# Side-chain swaps in a nanobody against an Agromyces DUF1877 protein

The target was a DUF1877 family protein from Agromyces, or possibly one domain of it.

Target sequence: MGILFDYFTAPDDAGAASVLEHGPLGPGAEPVFPTVSTKGIDPTVGLGTAAALLTGRTFDEILADTAKSGPIADDGDGSIFVVEVDAVVSDAIADADETRLREVAVPWAQSEEFDGRADPADLAEFLIAIRSIALTARSDQAGLYCWICI

Starting nanobody: QVQLVESGGGLVQAGDSLRLACAASGITSRIKTMGWFRQAPGKEREYIARINPSYGLAYYADSVKGRYTISRDNAKNTAYLQMNSLKPEDTANYYCAAIRELVPDFPEEKVDYWGQGTQVTVSS

The two are predicted to dock like this:
Amino acid sequence: MGILFDYFTAPDDAGAASVLEHGPLGPGAEPVFPTVSTKGIDPTVGLGTAAALLTGRTFDEILADTAKSGPIADDGDGSIFVVEVDAVVSDAIADADETRLREVAVPWAQSEEFDGRADPADLAEFLIAIRSIALTARSDQAGLYCWICI
Amino acid sequence: QVQLVESGGGLVQAGDSLRLACAASGITSRIKTMGWFRQAPGKEREYIARINPSYGLAYYADSVKGRYTISRDNAKNTAYLQMNSLKPEDTANYYCAAIRELVPDFPEEKVDYWGQGTQVTVSS
Repeated sequence: MGILFDYFTAPDDAGAASVLEHGPLGPGAEPVFPTVSTKGIDPTVGLGTAAALLTGRTFDEILADTAKSGPIADDGDGSIFVVEVDAVVSDAIADADETRLREVAVPWAQSEEFDGRADPADLAEFLIAIRSIALTARSDQAGLYCWICI
Repeated sequence: QVQLVESGGGLVQAGDSLRLACAASGITSRIKTMGWFRQAPGKEREYIARINPSYGLAYYADSVKGRYTISRDNAKNTAYLQMNSLKPEDTANYYCAAIRELVPDFPEEKVDYWGQGTQVTVSS
């Protein structure tokens, strides 16, 4: 089916890495991290396209910033890993109000990444949920991360 | 559509190093996995290494682990394969490959784009 993307806030890289085996929502997960789950929206190409639209920067400029980040943790097999959401991307979403996120979701749904199958309303609700945990991370001086299970 | 062009192949001695490059052009933002295969004369094409360009995650076949390093330069849309301690058994045509998905292995049947190959010959 689709690749699972669990976006979550954690206090630091060590906390984010601790979820590797089971994800932030796995059975018996501790500590409990605020999490937004989706399929098919990755933190660089998917969210990077949204960030480009939100900031007026080109996707290549956004991608260049995210390309400096390495993974927080990986399973050694390439099936499961944890990455940090780059501050350029998370700040673009956190700084936008809900009206702006709903506006951006329309052209974002048209990106080739979604193959015409994305509903702008669903994308807007996802961005609004991401904004909520990004603001929480900012308030707590924590990071925004993504657990990826292929 | 994407075009992949390999370079850096050649004739070297056992123990030498070579660096192959794979330059991607076209709609490259949709590429989520790049990698290398090789095919020695009379043999099936063999997976060597892959990288997720966005995350820098690199993985290797056991046959080359410890000797080869895959890397990327996203500004140039280029993946590199550094091959050290080359052996005569590494003689092959080396193919760059790209997939528009994140994949847990590098299945040949899921490759979306292939390069035309660059020959590496290692003499004893």

The site combined strand residues (Phe5, Phe81, Val83, Ile148), helical residues (Thr44, Val45, Phe59, Glu112) and loops bearing Asp42, Gly76 to Ser79 and Ile150. All three of the nanobody's CDR loops reached it. Numbering is sequential along each chain, rather than following an antibody scheme.

All structures and changes in binding came from computation, not experiment. Each mutant was built on the best design so far, called the baseline, and compared with it. Every swap was in the nanobody.

1. Tyr55Leu replaced a CDR2 ring that lay against the target's Pro43, Thr44, Phe81, Val83 and Ile148. The swap was predicted to weaken binding and was dropped. The mutant had no reliable docked position, perhaps because leucine could not cover this largely hydrophobic patch as a flat ring did.

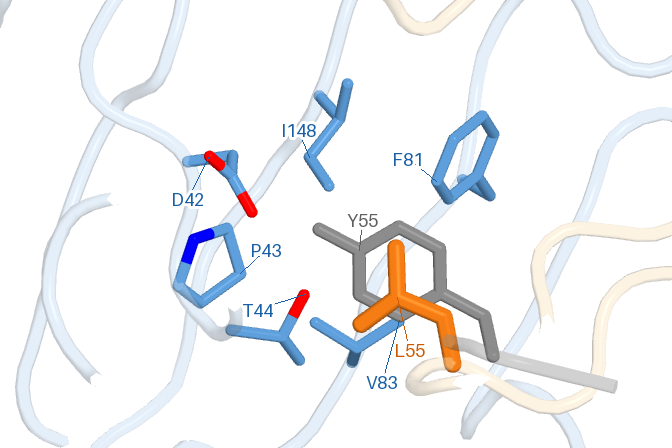
Tyr55Leu near the target's Thr44, Phe81 and Val83, with the old side chain gray, the new one orange and target residues blue. Here and below, any dashes link polar atoms that lie close in one sampled model; a bond that most other predictions lack is treated as absent in the text.

2. Arg30Met + Ser54Phe changed a CDR1 arginine that grazed the target's Glu112 and a CDR2 serine hydrogen-bonded to its Thr44. Together they were expected to help, and both entered the baseline. Met30 rested against the target's Glu112 and Glu113, Phe54 met its Thr44, Val45 and Leu63, and the nanobody's Arg100 gained a salt bridge to target Asp115. Added contact may have been the reason, though neither swap was tested alone.

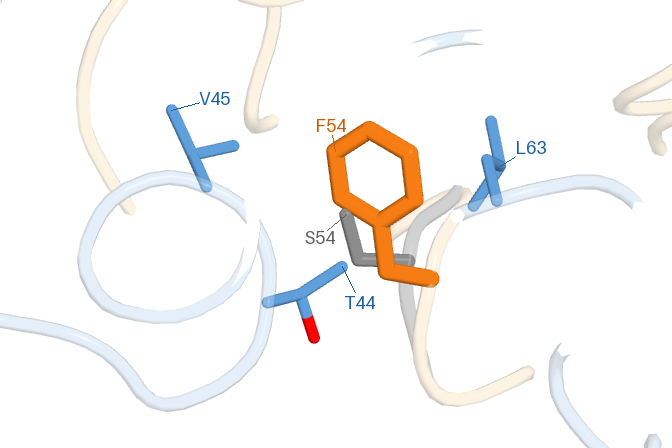
Ser54Phe beside the target's Thr44, Val45 and Leu63.

3. Leu102Asp put a carboxylate in CDR3, where leucine had touched the target's Phe5 and Ile150. Predicted binding weakened sharply, so leucine stayed. No dependable complex emerged. Burying a charge against nonpolar side chains means shedding water with little in return, which probably explained the loss.

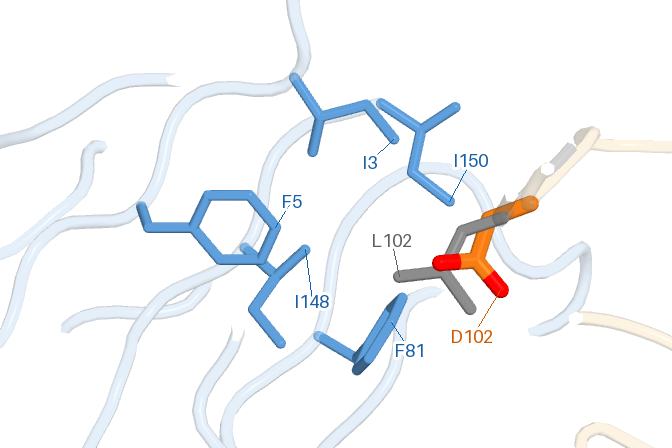
Leu102Asp with the target's Ile3, Phe5 and Ile150.

4. Tyr55Leu + Val103Met removed the tyrosine, now also hydrogen-bonded to the target's Thr44, and a CDR3 valine that brushed its Ile150. The pair was expected to hurt and was set aside. Leu55 reached the target's Phe81, Val83 and Ile148 but not Pro43 or Thr44, while Met103 only skimmed Gly78 and Ile150. As in the first mutant, leucine seemed to cover too little of the patch.

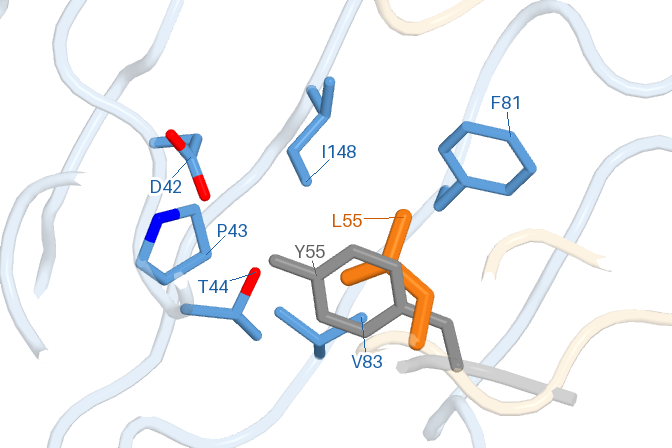
Tyr55Leu among the target's Pro43, Thr44, Phe81, Val83 and Ile148.

5. Tyr55Met + Tyr59Arg exchanged two CDR2 rings, the first on the target's Phe81 patch and the second along its Gly76 to Gly78, with a hydrogen bond to the Gly78 backbone. This was predicted to weaken binding greatly, and neither swap was kept. The nanobody could not be placed with confidence. Flexible methionine may have been a poor substitute for a ring, but the arginine's share was unknown.

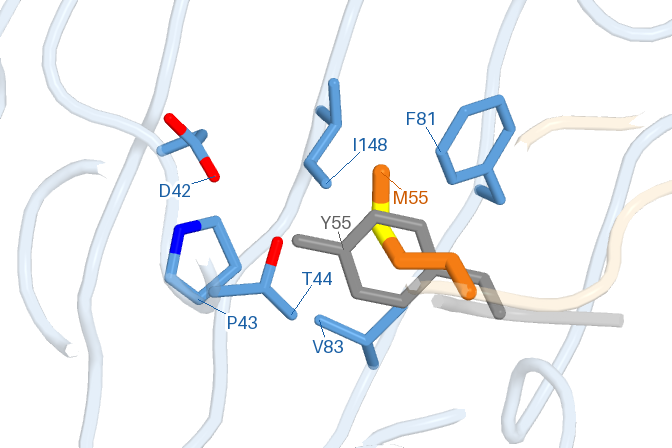
Tyr55Met near the target's Pro43, Thr44, Phe81 and Val83.

6. Asn52Tyr enlarged a CDR2 residue that had no consistent contact with the target. It was predicted to strengthen binding substantially and joined the baseline. Tyr52 lay against the target's Gly78, Phe81 and Ile150 and hydrogen-bonded to the Gly78 backbone, although the nanobody's Leu102 lost touch with target Phe5. Tyrosine apparently filled unused space, offering a ring to the hydrophobic surface and a hydroxyl to the loop.

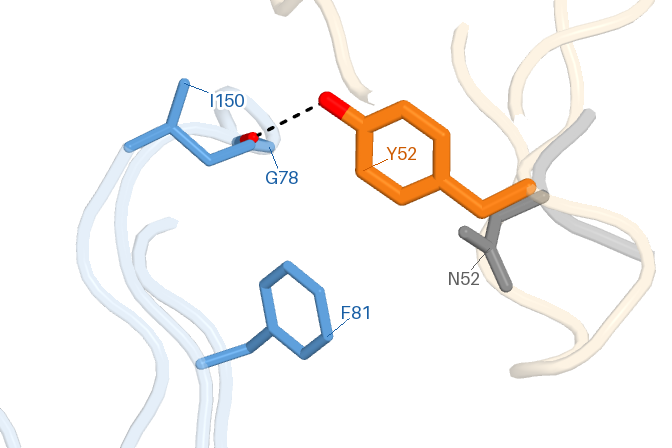
Asn52Tyr beside the target's Gly78, Phe81 and Ile150.

7. Tyr52Leu + Leu102Phe altered that new tyrosine and the CDR3 leucine, which now touched the target's Ile3 and Ile150. The combination was expected to hurt, leaving the baseline unchanged. Phe102 added contacts with the target's Phe5 and Asp42, but Leu52 retained only Phe81. Losing the tyrosine's reach and hydrogen bond plausibly outweighed anything the phenylalanine offered.

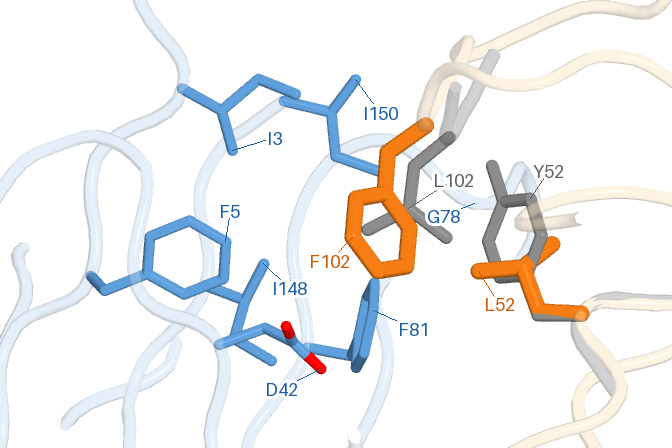
Leu102Phe + Tyr52Leu with the target's Phe5, Gly78, Phe81 and Ile150.

8. Lys32Trp replaced a CDR1 lysine that leaned on the target's Val45 and, in the starting design, had formed a salt bridge with its Asp42. Binding was predicted to weaken, so lysine remained. Trp32 touched both residues, yet the nanobody's Met30 lost target Glu112 and Glu113, and its Tyr55 lost Ile148. The bulky ring may have unsettled nearby contacts while removing a useful positive charge.

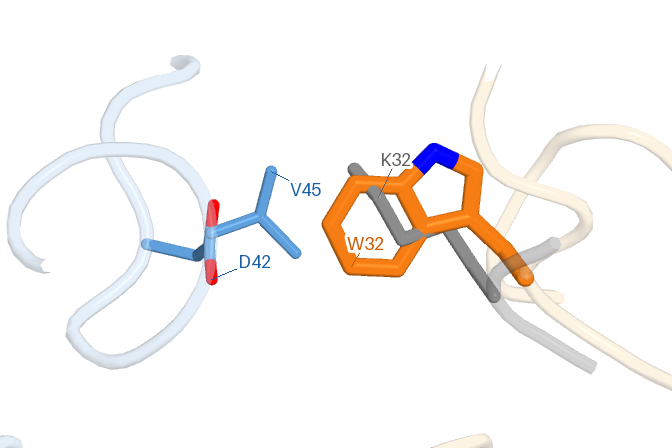
Lys32Trp next to the target's Asp42 and Val45.

9. Met30Ser + Tyr52Ile shortened the side chains facing the target's Glu112 and Glu113 and its Gly78, Phe81 and Ile150, respectively. The mutant was expected to hurt considerably and was discarded. Ser30 made no lasting contact, and Ile52, like leucine before it, kept only the target's Phe81. An aliphatic residue again seemed unable to do the tyrosine's job, though the serine may also have contributed.

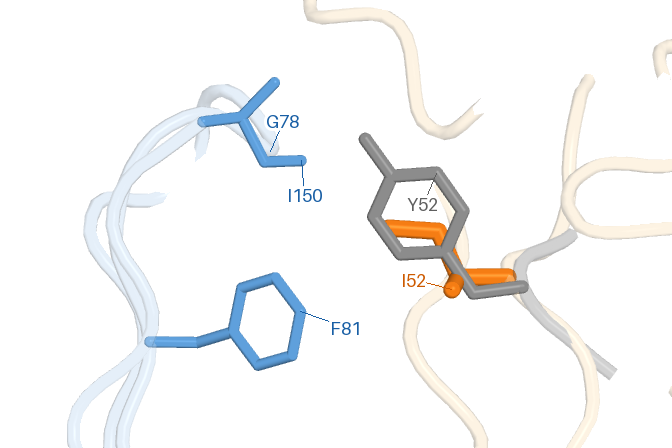
Tyr52Ile beside the target's Gly78, Phe81 and Ile150.

10. Tyr55Asp + Leu102Ile changed the ring on the target's Phe81 patch, by now hydrogen-bonded to its Asp42 and Thr44, and the leucine against its Ile3 and Ile150. A large weakening of binding was predicted, and both swaps were dropped. The nanobody shifted, leaving Asp55 against the target's Lys68 and bringing its own Phe54 onto target Phe81 and Ile148. Ile102 kept the leucine's partners and added others, so a charge unsuited to the hydrophobic patch was the likelier cause.

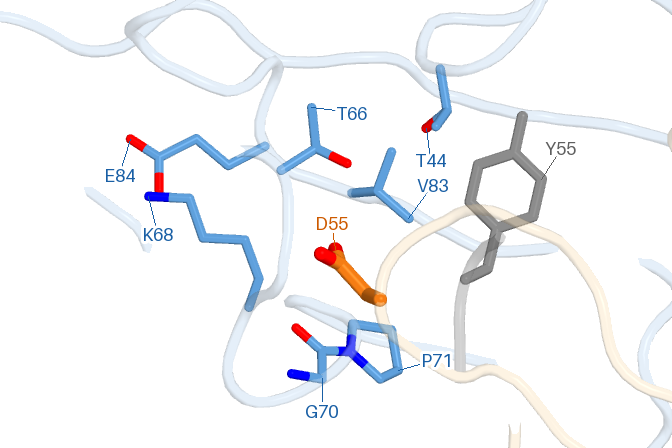
Tyr55Asp with the target's Thr44, Lys68, Pro71 and Val83.

11. Tyr55Phe removed only the hydroxyl from the tyrosine that hydrogen-bonded to the target's Asp42 and Thr44. Predicted binding was essentially unchanged, and the baseline kept tyrosine. Phe55 lost those bonds but still touched the target's Pro43, Thr44, Phe81, Val83 and Ile148. This suggested that the ring supplied most of the position's value.

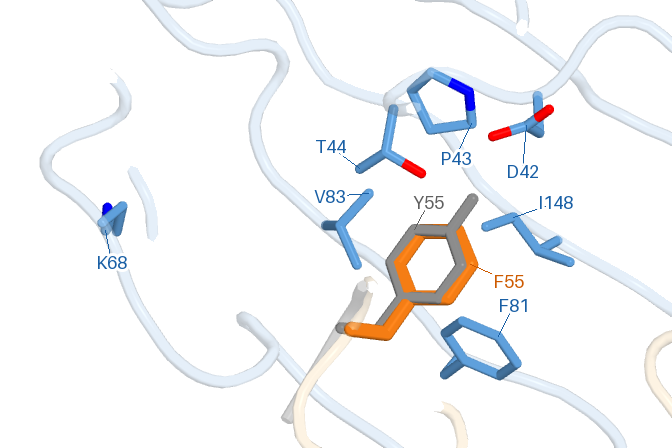
Tyr55Phe among the target's Asp42, Pro43, Thr44, Phe81, Val83 and Ile148.

12. Ser29Glu + Tyr55Ser changed a CDR1 serine in faint contact with the target's Val45 and Phe59, along with the ring on its Phe81 patch. These swaps were expected to hurt badly and went no further. No trustworthy binding arrangement was found. Serine presumably left the patch uncovered, and glutamate may have been unwelcome on an already acidic target.

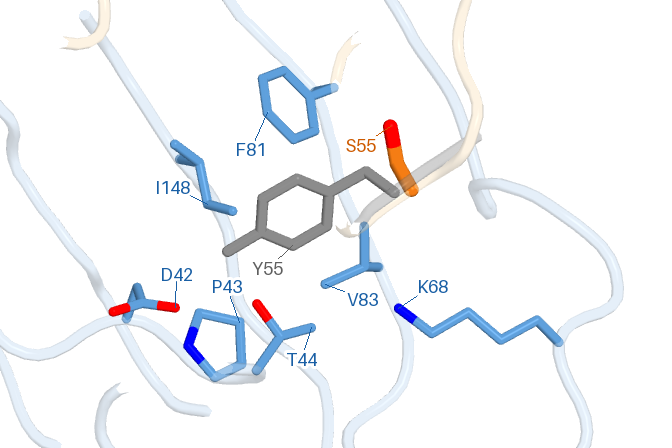
Tyr55Ser laid onto the earlier design's pose, near the target's Thr44, Phe81 and Val83.

13. Phe54Gln + Tyr55Ser made neighboring rings polar, one that had touched the target's Thr44, Val45 and Leu63 and one that covered its Phe81 patch. The pair was predicted to weaken binding severely and was not retained. The docking was again uncertain. Ser55, shared with the previous mutant, was the natural suspect, while the effect of glutamine could not be separated out.

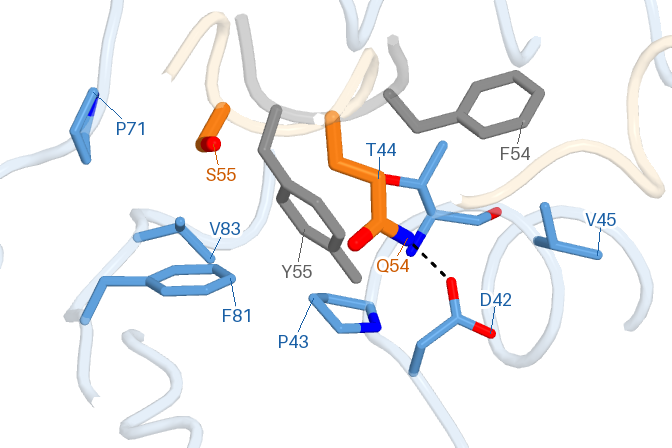
Tyr55Ser + Phe54Gln near the target's Thr44, Val45, Phe81 and Val83.

14. Phe54Gly + Tyr59Thr removed the ring by the target's Val45 and Leu63 and the ring along its Gly76 to Gly78, which also hydrogen-bonded to Asp74 and the Gly78 backbone. The mutant was predicted to strengthen binding and became the baseline. Gly54 and Thr59 hardly met the target. Elsewhere, the nanobody's Thr28 gained a hydrogen bond to target Asp60, its Tyr55 gained one to the Thr44 backbone, and its Leu57 reached Gly78. Smaller residues may have let the loops settle better, but with other contacts lost, the interface offered no clear explanation.

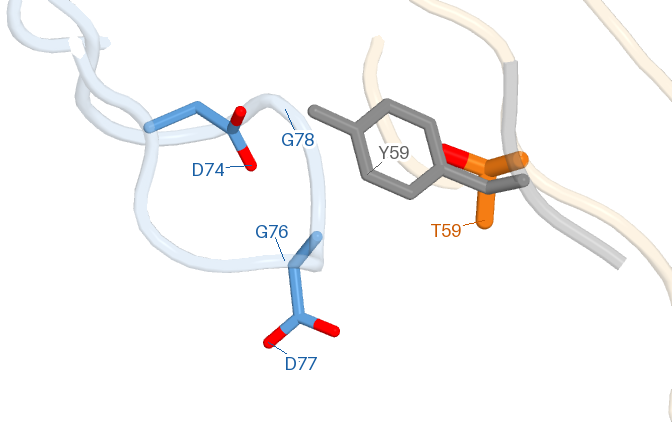
Tyr59Thr beside the target's Asp74, Gly76, Asp77 and Gly78.

15. Arg100Ile + Pro104Val changed a CDR3 arginine salt-bridged to the target's Asp115 and a proline against its Gly78, Ser79 and Ile150. They were expected to hurt, and the baseline stood. Ile100 had no steady partner, Val104 lost the target's Gly78, and the hydrogen bonds just gained by the nanobody's Thr28 and Tyr55 disappeared. Either the missing charge pair or a looser loop could have been responsible.

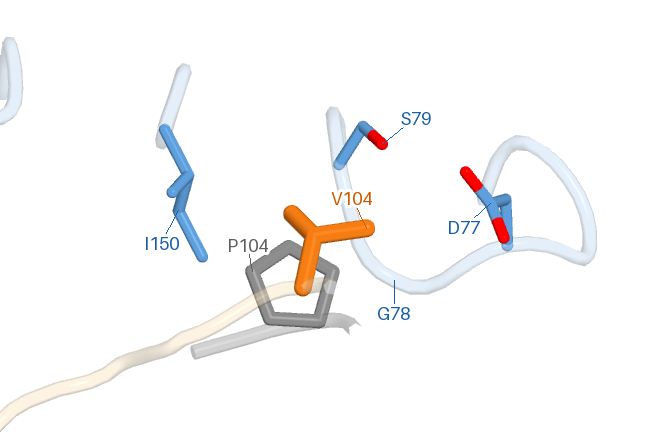
Pro104Val beside the target's Gly78, Ser79 and Ile150.

The best design overall was mutant 14, carrying Arg30Met + Asn52Tyr + Ser54Gly + Tyr59Thr relative to the start. Its interface was modelled with confidence, and it was predicted to bind much more strongly than the starting nanobody.

Final sequence: QVQLVESGGGLVQAGDSLRLACAASGITSMIKTMGWFRQAPGKEREYIARIYPGYGLATYADSVKGRYTISRDNAKNTAYLQMNSLKPEDTANYYCAAIRELVPDFPEEKVDYWGQGTQVTVSS

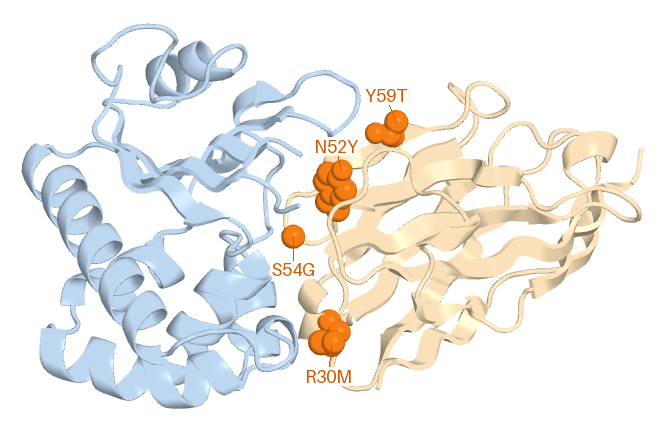
The final complex, with the target pale blue, the nanobody pale orange and side chains that differ from the start as orange spheres.

For this target, the predictions favored two aromatic residues in CDR2. Nanobody position 55 needed a ring over the target's Pro43, Thr44, Phe81, Val83 and Ile148, with tyrosine and phenylalanine about equal. Position 52 did best with tyrosine, which reached the target's Phe81 and Gly78 backbone. In CDR3, the predictions favored hydrophobic Leu102 against target Phe5 and Ile150. They also supported keeping the nanobody's Lys32 near target Asp42 and, less firmly, its Arg100 near Asp115 and Pro104 near Ser79.

The changes to avoid, by the same predictions, were nonaromatic residues at nanobody position 55, aliphatic ones at 52, aspartate at 102 and tryptophan at 32, though several were seen only in double mutants. More contact was not always better, since nanobody positions 54 and 59 fared best with small residues, changed together, that scarcely reached the target.